# Mutating a minibinder against a DinB family protein

A lone tryptophan sits among many arginines at one site on a DinB family protein, the target of this 84-residue helical minibinder. All structures and binding outcomes here were computed, and none was measured.

Target sequence: MTRAEQRLNSNHGRLVRAARAVPERLRNVPMPGWGWTPRDLLAHVAVWQEEALRHLAEPDAPWPARPEVDAWNATALRMLRHLTWDEVLARLEANHAGLRGHLDMDPPRWFGACTYWHYTEHTRALLTFLRAFDQSVTTTVAPIAAQS

Starting binder: MFTEEELKNMSIEELFDLAESILKILKKKSKDSGTYDEEIEDAIDSVRDFLEVLLAEEDGEVDPETFLSIISDDDAADFFDFAR

Folding the sequences together gives this model.
């Protein structure tokens, strides 16, 4: 298994483990400082996995323009508003299986940005949210989120 | 500016907060510039790599001595200085 493949699998696995640790009552509660719920965050990750798959299949496909990326993300997320938690997780798993078949030894920057780096950033967000829950029994974010 | 000594004395939570703040600044610079800047993009990649290491340490997959060796790397210190 290549370093890139190990990295993809490890970071995806870490994200899914963090996601599965989210109690049902918190899955649709906006995370302080984010404006997104854990479900929204996972759906957002799935969107970018799918963009990676699209660009692997069609290397010349356009990317969202940098000034418009936030609006593009919001639109993509709205299109997935009706997916349940389980449907989002199933989508993440299916997308990951597809990505595993396409790894190069040294994938381009955009691949990491859509996948393993993206998994890392959002895993951190979920773990911070879960840690605040364990310490306070509320969904109110501890001082860490006040810094973001 | 953060020295290597300062980085070694920070808690893992402080390192997360710092790295996430730097990443936010760099992403904003990248988005606002309107042009592609390889130096900014390389710095973003380096911070992302560092966050990956921090997460592995927090998850218990990296022992403390290996972690300290990684944060003492000149490249890690450089991207913190660059973002200032």
């Amino acid at each position: 298994m290549t370093r890139a493949e190990q990295r993809l699998n490890s970071n995806h696995g870490r994200l899914v483990r963090a996601a599965r640790a989210v109690p049902e009552r918190l899955r649709n509660v906006p995370m302080p400082g984010w404006g997104w719920t854990p479900r929204d965050l996972l759906a957002h990750v799935a969107v970018w996995q799918e963009e990676a798959l699209r660009h692997l299949a069609e290397p010349d496909a356009p990317w969202p323009a940098r000034p418009e990326v936030d609006a593009w993300n919001a639109t993509a997320l709205r299109m997935l508003r009706h997916l349940t938690w389980d449907e989002v997780l199933a989508r993440l798993e299916a997308n990951h299986a597809g990505l595993r078949g396409h790894l190069d030894m040294d994938p381009p920057r955009w691949f990491g940005a859509c996948t393993y780096w993206h998994y890392t950033e959002h895993t951190r967000a979920l773990l911070t949210f879960l840690r605040a829950f364990d310490q306070s029994v509320t969904t109110t974010v501890a001082p860490i989120a006040a810094q973001s | 500016m953060f020295t290597e000594e300062e980085l070694k004395n920070m808690s893992i939570e402080e390192l997360f907060d710092l790295a996430e703040s730097i990443l936010k600044i760099l992403k904003k610079k990248s988005k606002d510039s309107g042009t592609y800047d390889e130096e900014i993009e390389d710095a973003i990649d380096s911070v992302r790599d560092f966050l990956e290491v921090l997460l592995a340490e927090e998850d218990g997959e990296v022992d403390p001595e290996t972690f300290l060796s990684i944060i003492s790397d000149d490249d890690a210190a450089d991207f913190f200085d660059f973002a200032r």

That tryptophan, the target's W117, lay against the binder's helix 3, while helix 2 ran past the target's E121 and R124. In each round, a script mutated the current lead, meaning the best design so far.

## Round 1: E20M+L51A+L55Q

Introducing E20M+L51A+L55Q greatly decreased the binder's predicted affinity. Binder E20 had formed a salt bridge with target R124, L51 had grazed target T120, and L55 had packed against the target's R14, T120 and T123. The variant removed a charge and two leucines at once and could not be placed reliably, so no single mutation could be blamed. The starting design remained the lead.

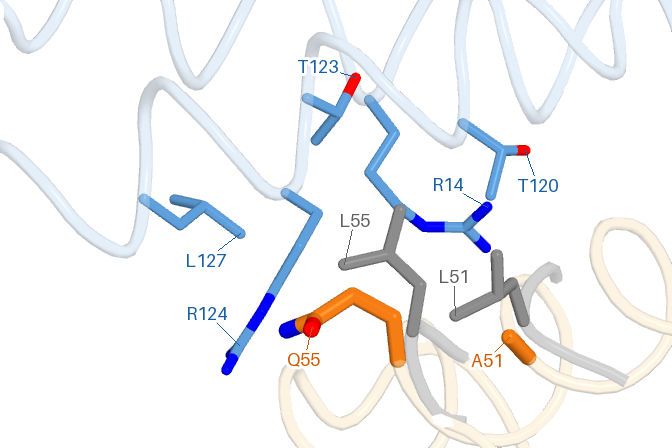
L55Q and L51A laid onto the earlier pose near R14, T120 and T123, with old side chains gray, new ones orange and target residues blue. These views use one predicted model apiece and draw its polar contacts as dashes; the description keeps to bonds found in a majority of the models.

## Round 2: E20M

With E20M alone, the modelled hold on the target was looser. The salt bridge from this helix 2 position to target R124 disappeared, methionine only brushed target E121, and the binder shifted. A neutral side chain probably could not replace the charge pairing, and the mutation was dropped.

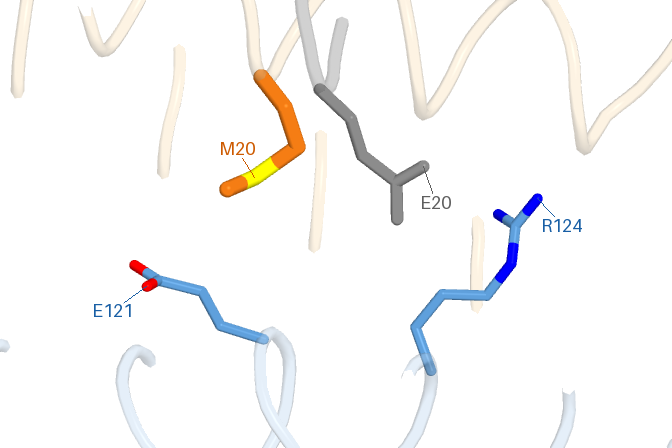
E20M beside target E121 and R124.

## Round 3: F16L+T35E+L55V+E58A

Judged against the current lead, F16L+T35E+L55V+E58A had a firmer predicted hold. Binder L16 packed against target R124 as phenylalanine had, while E35 lost threonine's faint contact with target R66. On helix 3, V55 kept only target T120, and A58 gave up salt bridges to target R124 and R131. These losses did not explain the gain, but all four mutations were carried forward.

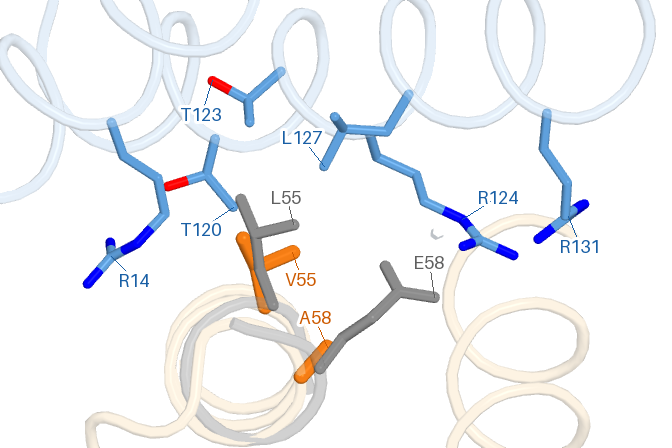
L55V and E58A near target R14, T120, R124 and R131.

## Round 4: E20D+K31P+E52V

Versus the current lead, E20D+K31P+E52V was predicted to bind far worse. Each of these binder positions had held a salt bridge: E20 with target R124, K31 with target D70, and E52 with target R7. E52 had also hydrogen-bonded to target N11. Valine can supply neither interaction, and proline may have disturbed helix 2. No dependable pose emerged, and the variant was discarded.

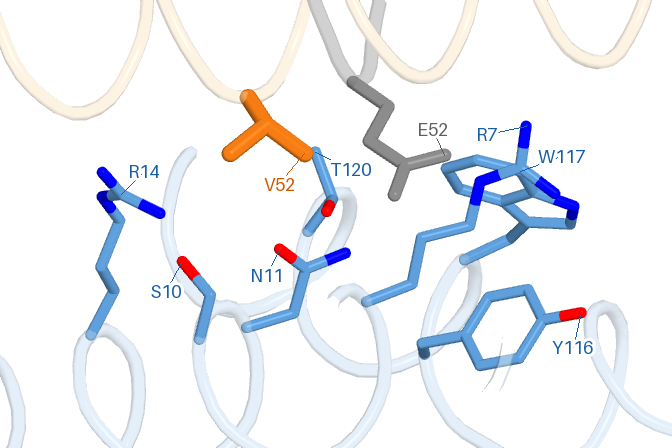
E52V near target R7, N11 and W117.

## Round 5: L16Y+G34W+V55E+D59W

For predicted binding, L16Y+G34W+V55E+D59W was strongly detrimental. Binder Y16 added a hydrogen bond to target R124, the new loop tryptophan packed against the target's A65, P67 and E68, and E55 traded packing on target T120 for a salt bridge to R124.

However, W59 lost the aspartate's salt bridges to target R14 and R17. The pose shifted, and the binder's E13 and D17 lost their pairings with R124. The new contacts apparently did not make up for the old ones, and the lead stood.

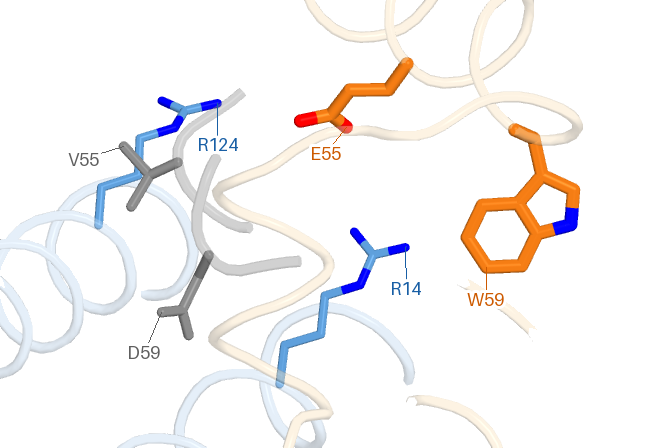
D59W and V55E near target R14 and R124, with the old binder laid onto the new pose.

## Round 6: D45P+E52S+V55T+E61K

Introducing D45P+E52S+V55T+E61K sharply lowered predicted affinity. Binder D45 had paired with target R109 and packed on W117, E52 had paired with target R7, and V55 had rested on target T120. Binder E61 had bridged target R14 and R17, which would be expected to repel lysine. Lost acids and a proline within helix 3 were both plausible causes, but there was no credible pose to inspect. Nothing was kept.

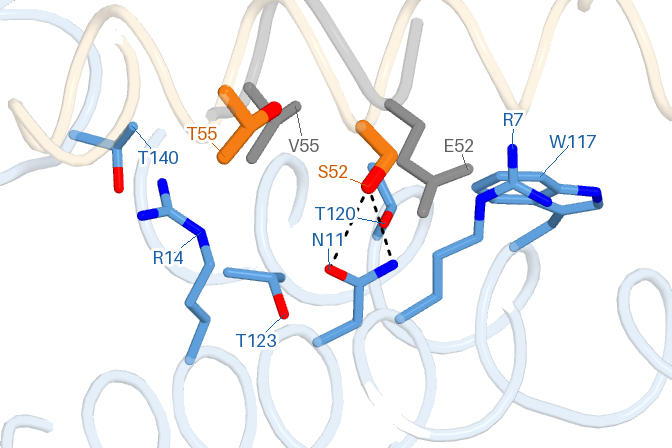
E52S and V55T near target R7, N11 and T120.

## Round 7: Y36A+E38D+L51R+E61D

With Y36A+E38D+L51R+E61D, the computed hold was much looser. Binder Y36 had hydrogen-bonded to target R109, which E38 only skimmed. L51 had packed on target T120, and E61 had reached target R14 and R17. Putting arginine in place of a packing leucine may have suited this positive surface poorly, although the variant's placement was too uncertain to tell. The lead was unchanged.

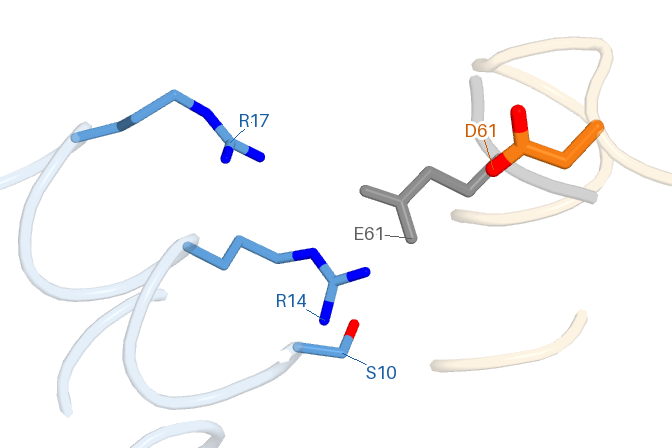
E61D laid onto the earlier pose near target S10, R14 and R17.

## Round 8: E6D+L16A+F67V

Against the current lead, the E6D+L16A+F67V variant's predicted hold was firmer. Binder positions 6 and 67 had no lasting target contact before or after. A16 still packed against target R124, and binder V55 now did so too. A smaller residue at 16 may have let the arginine settle between the helices, though the mutation was never tested alone. This variant became the lead.

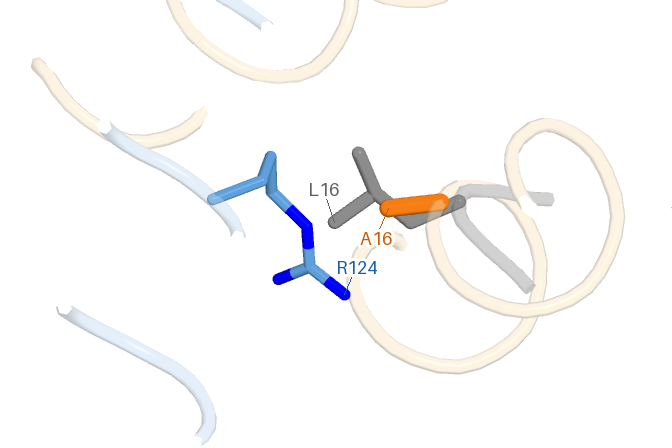
L16A beside target R124.

## Round 9: K27R

Versus the current lead, K27R was predicted to bind about equally well. Lysine and arginine at this helix 2 position both formed a salt bridge with target E121, suggesting that either positive group would serve. The lead retained lysine.

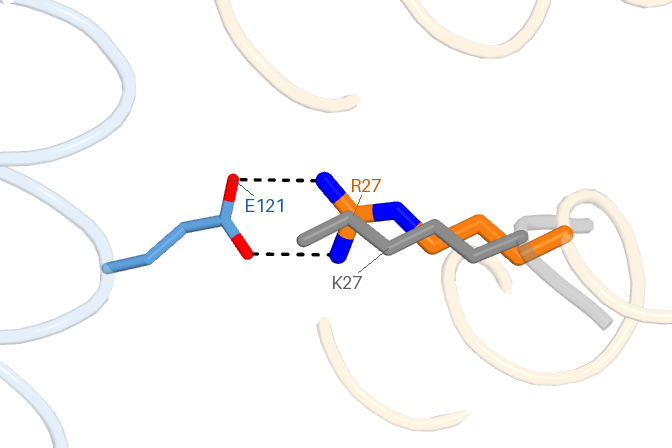
K27R beside target E121.

## Round 10: S30I+Y36N+L51I

S30I+Y36N+L51I was highly detrimental to modelled binding. Binder S30 and Y36 had hydrogen-bonded to target R66 and R109, respectively, and L51 had packed against the target's T120, E121 and R124. Isoleucine lacks serine's hydroxyl and branches closer to the backbone than leucine, so either swap could have mattered. The complex had no trustworthy pose, and the variant was set aside.

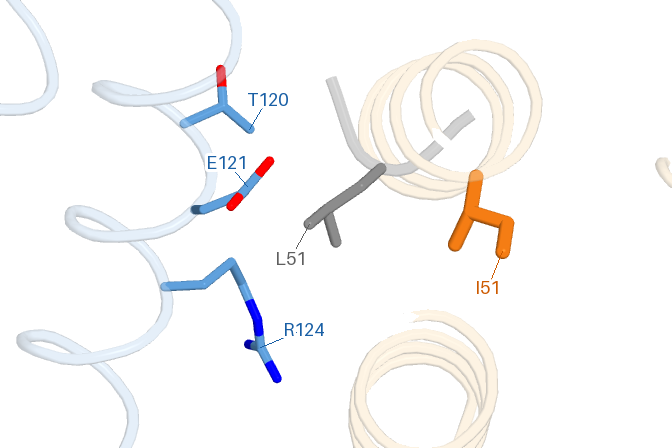
L51I laid onto the earlier pose near target T120, E121 and R124.

## Round 11: E13K+E35D+E38V+A56V

Introducing E13K+E35D+E38V+A56V greatly reduced the expected affinity. Binder E13 had paired with target R124 and R131, and E38 with target R109, whereas E35 and A56 had only grazed target R66 and R14, respectively. Reversing one charge and removing another probably worked against those arginines, but no reliable pose was found. The lead stayed.

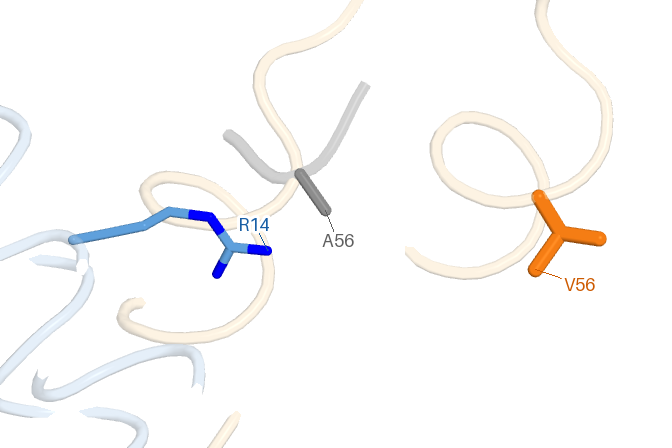
A56V laid onto the earlier pose beside target R14.

## Round 12: K29I+E38K+V55F+E61D

K29I+E38K+V55F+E61D left the predicted hold far looser. Binder position 29 remained out of contact, K38 lost the salt bridge to target R109, and D61 kept target R14 but lost the hydrogen bond to target S10. F55 spread beyond the target's T120 and R124 onto R14, T123 and L127, while binder L51 lost T120. Broader packing did not rescue the variant, perhaps because of crowding or the reversed charge, and it was dropped.

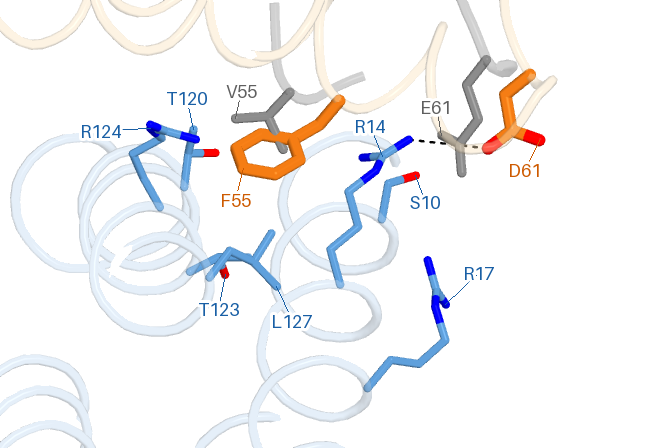
V55F and E61D near target S10, R14, T120, R124 and L127.

## Round 13: E41D

Compared with the current lead, E41D had a firmer modelled hold. The shorter acid on helix 3 preserved the salt bridge to target R66, while binder Y36 lost its hydrogen bond to target R109. Aspartate has less flexibility to surrender on pairing, which might have helped, but the contacts showed no clear cause. E41D joined the lead.

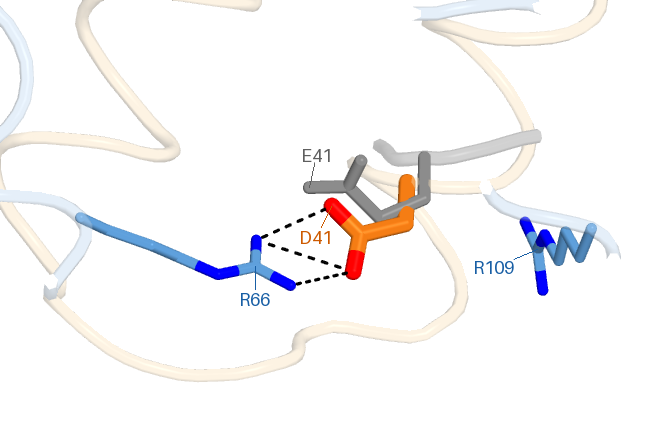
E41D near target R66 and R109.

## Round 14: Y36P

Versus the current lead, Y36P was predicted to bind worse. The binder's loop tyrosine had lightly touched target R66 and R109, and proline brushed only R66. Binder E38 and D45 gained contacts with R109, but E52 lost its hydrogen bond to target W117 and V55 lost target R14. Proline may have altered how the loop positioned helix 3. Tyrosine was retained.

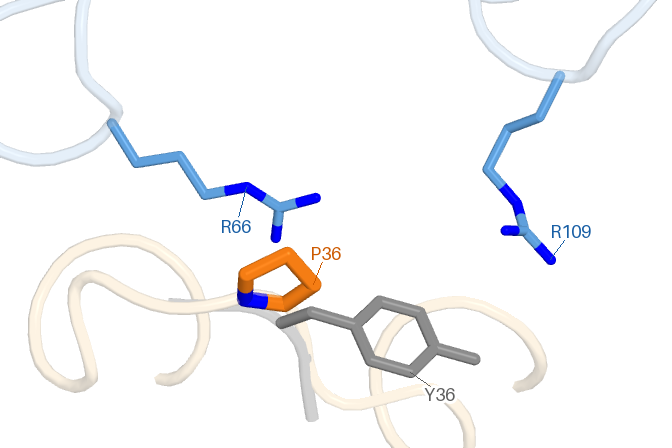
Y36P near target R66 and R109.

## Round 15: E20M

In the updated lead, E20M was detrimental to predicted binding. Methionine packed against target E121 and R124 but could not preserve the salt bridge to R124. Binder E13 gained a backbone hydrogen bond with that arginine, while V55 lost target R14 and R124, and E52 lost its bond to target W117. As in round 2, the charge seemed to matter, and glutamate stayed.

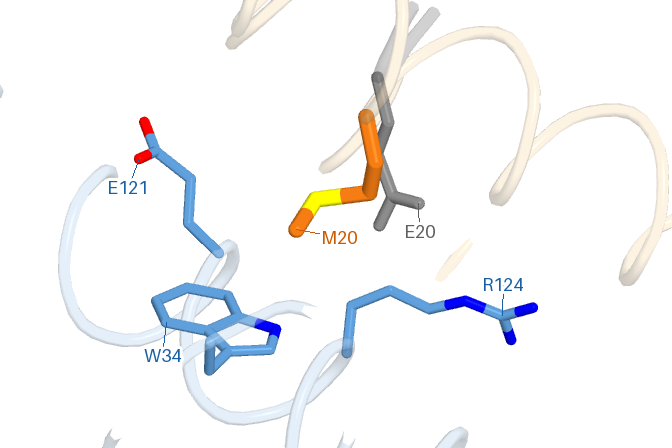
E20M near target E121 and R124.

## Round 16: K31F

Introducing K31F decreased the computed affinity. At the end of helix 2, lysine had packed against target R66 and V69 and paired with target D70. Phenylalanine kept only R66. Although binder E61 gained a salt bridge to target R17, lysine's combination of a hydrocarbon stem and a charged tip apparently fitted better, and it was kept.

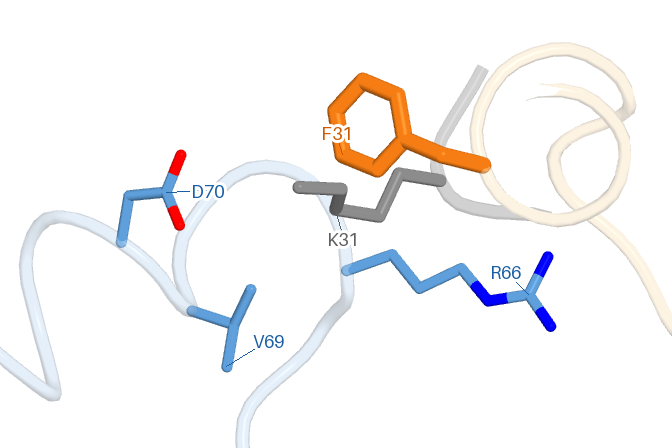
K31F near target R66, V69 and D70.

## Round 17: Y36P+V55Q+D73S

With Y36P+V55Q+D73S, the predicted hold was much looser. Binder P36 again only brushed target R66, and position 73 made no lasting contact either way. Q55 packed on target R14 and T123 but left T120 and R124. Binder E52 also lost its bond to target W117, and D59 stopped packing on R14. The drop exceeded that of Y36P alone, with position 55 a plausible contributor, and the variant was rejected.

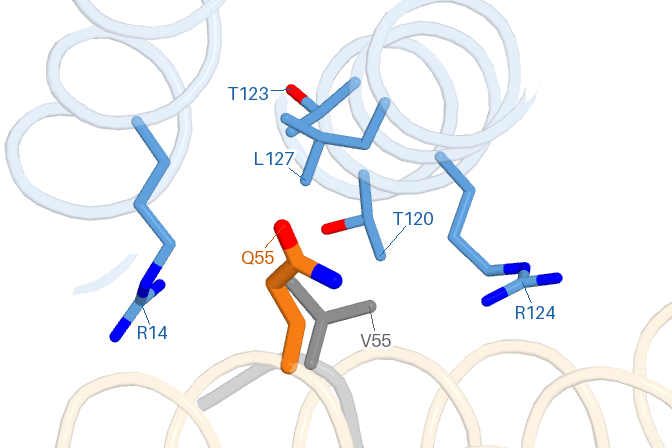
V55Q near target R14, T120, T123 and R124.

## Round 18: F2Y+E20M+V55Q

Judged against the current lead, F2Y+E20M+V55Q had a looser predicted hold. Binder position 2 stayed clear of the target, and M20 again packed without the salt bridge to target R124. Q55 kept target R14 and hydrogen-bonded to R124 but lost T120. Elsewhere, binder D45 gained packing on target R109, and E61 lost target S10. E20M alone had also done worse, so glutamine's share was unclear. The lead held.

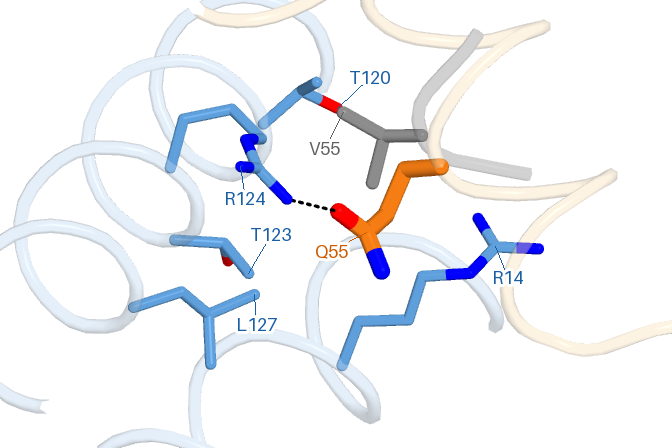
V55Q near target R14, T120 and R124.

## The resulting design

The best design was the lead from round 13, carrying E6D+F16A+T35E+E41D+L55V+E58A+F67V. It was predicted to bind far better than the start, with a confidently modelled interface.

Final binder: MFTEEDLKNMSIEELADLAESILKILKKKSKDSGEYDEEIDDAIDSVRDFLEVLVAEADGEVDPETVLSIISDDDAADFFDFAR

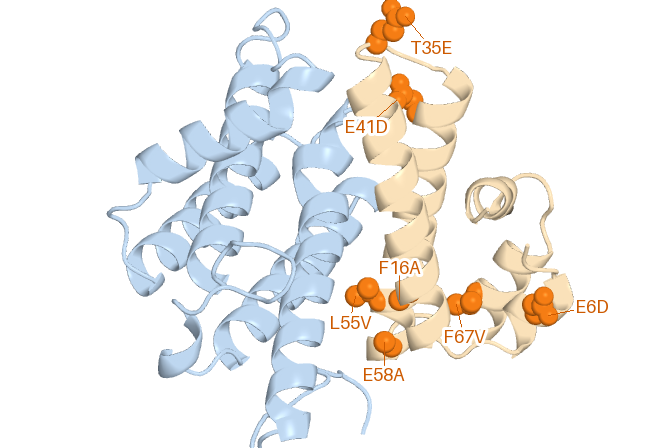
The final complex, with the target pale blue, the binder pale orange and side chains that differ from the start as orange spheres.

## What this target wants from a binder

The predictions favored acids facing the target's arginines. Binder E13, D17 and E20 paired with R124, D41 with R66, D42 and D45 with R109, D49 and E52 with R7, and D59 and E61 with R14. Single mutations supported glutamate over methionine at 20 and aspartate over glutamate at 41. The other assignments rested on modelled contacts or combined mutations, and not every acid was needed, since E58 was lost in an improved variant.

Positive binder residues belonged opposite the target's acids: lysine or arginine at 27 and R48 for E121, and K31 for D70. Target W117 was held by packing from binder D45, R48 and D49 and by hydrogen bonds from D49 and E52. Around target T120, E121 and R124, the favored design used modest nonpolar side chains, namely A16, L23, L51 and V55.

The predictions argued against hydrophobic replacements for the charges at binder positions 20 and 31, and against proline at 36. Variants with helix prolines, acid-to-lysine reversals, or aromatic or polar residues at 55 also fared badly, though always alongside other mutations. Extra contacts did not ensure a better prediction, particularly when an existing salt bridge was lost.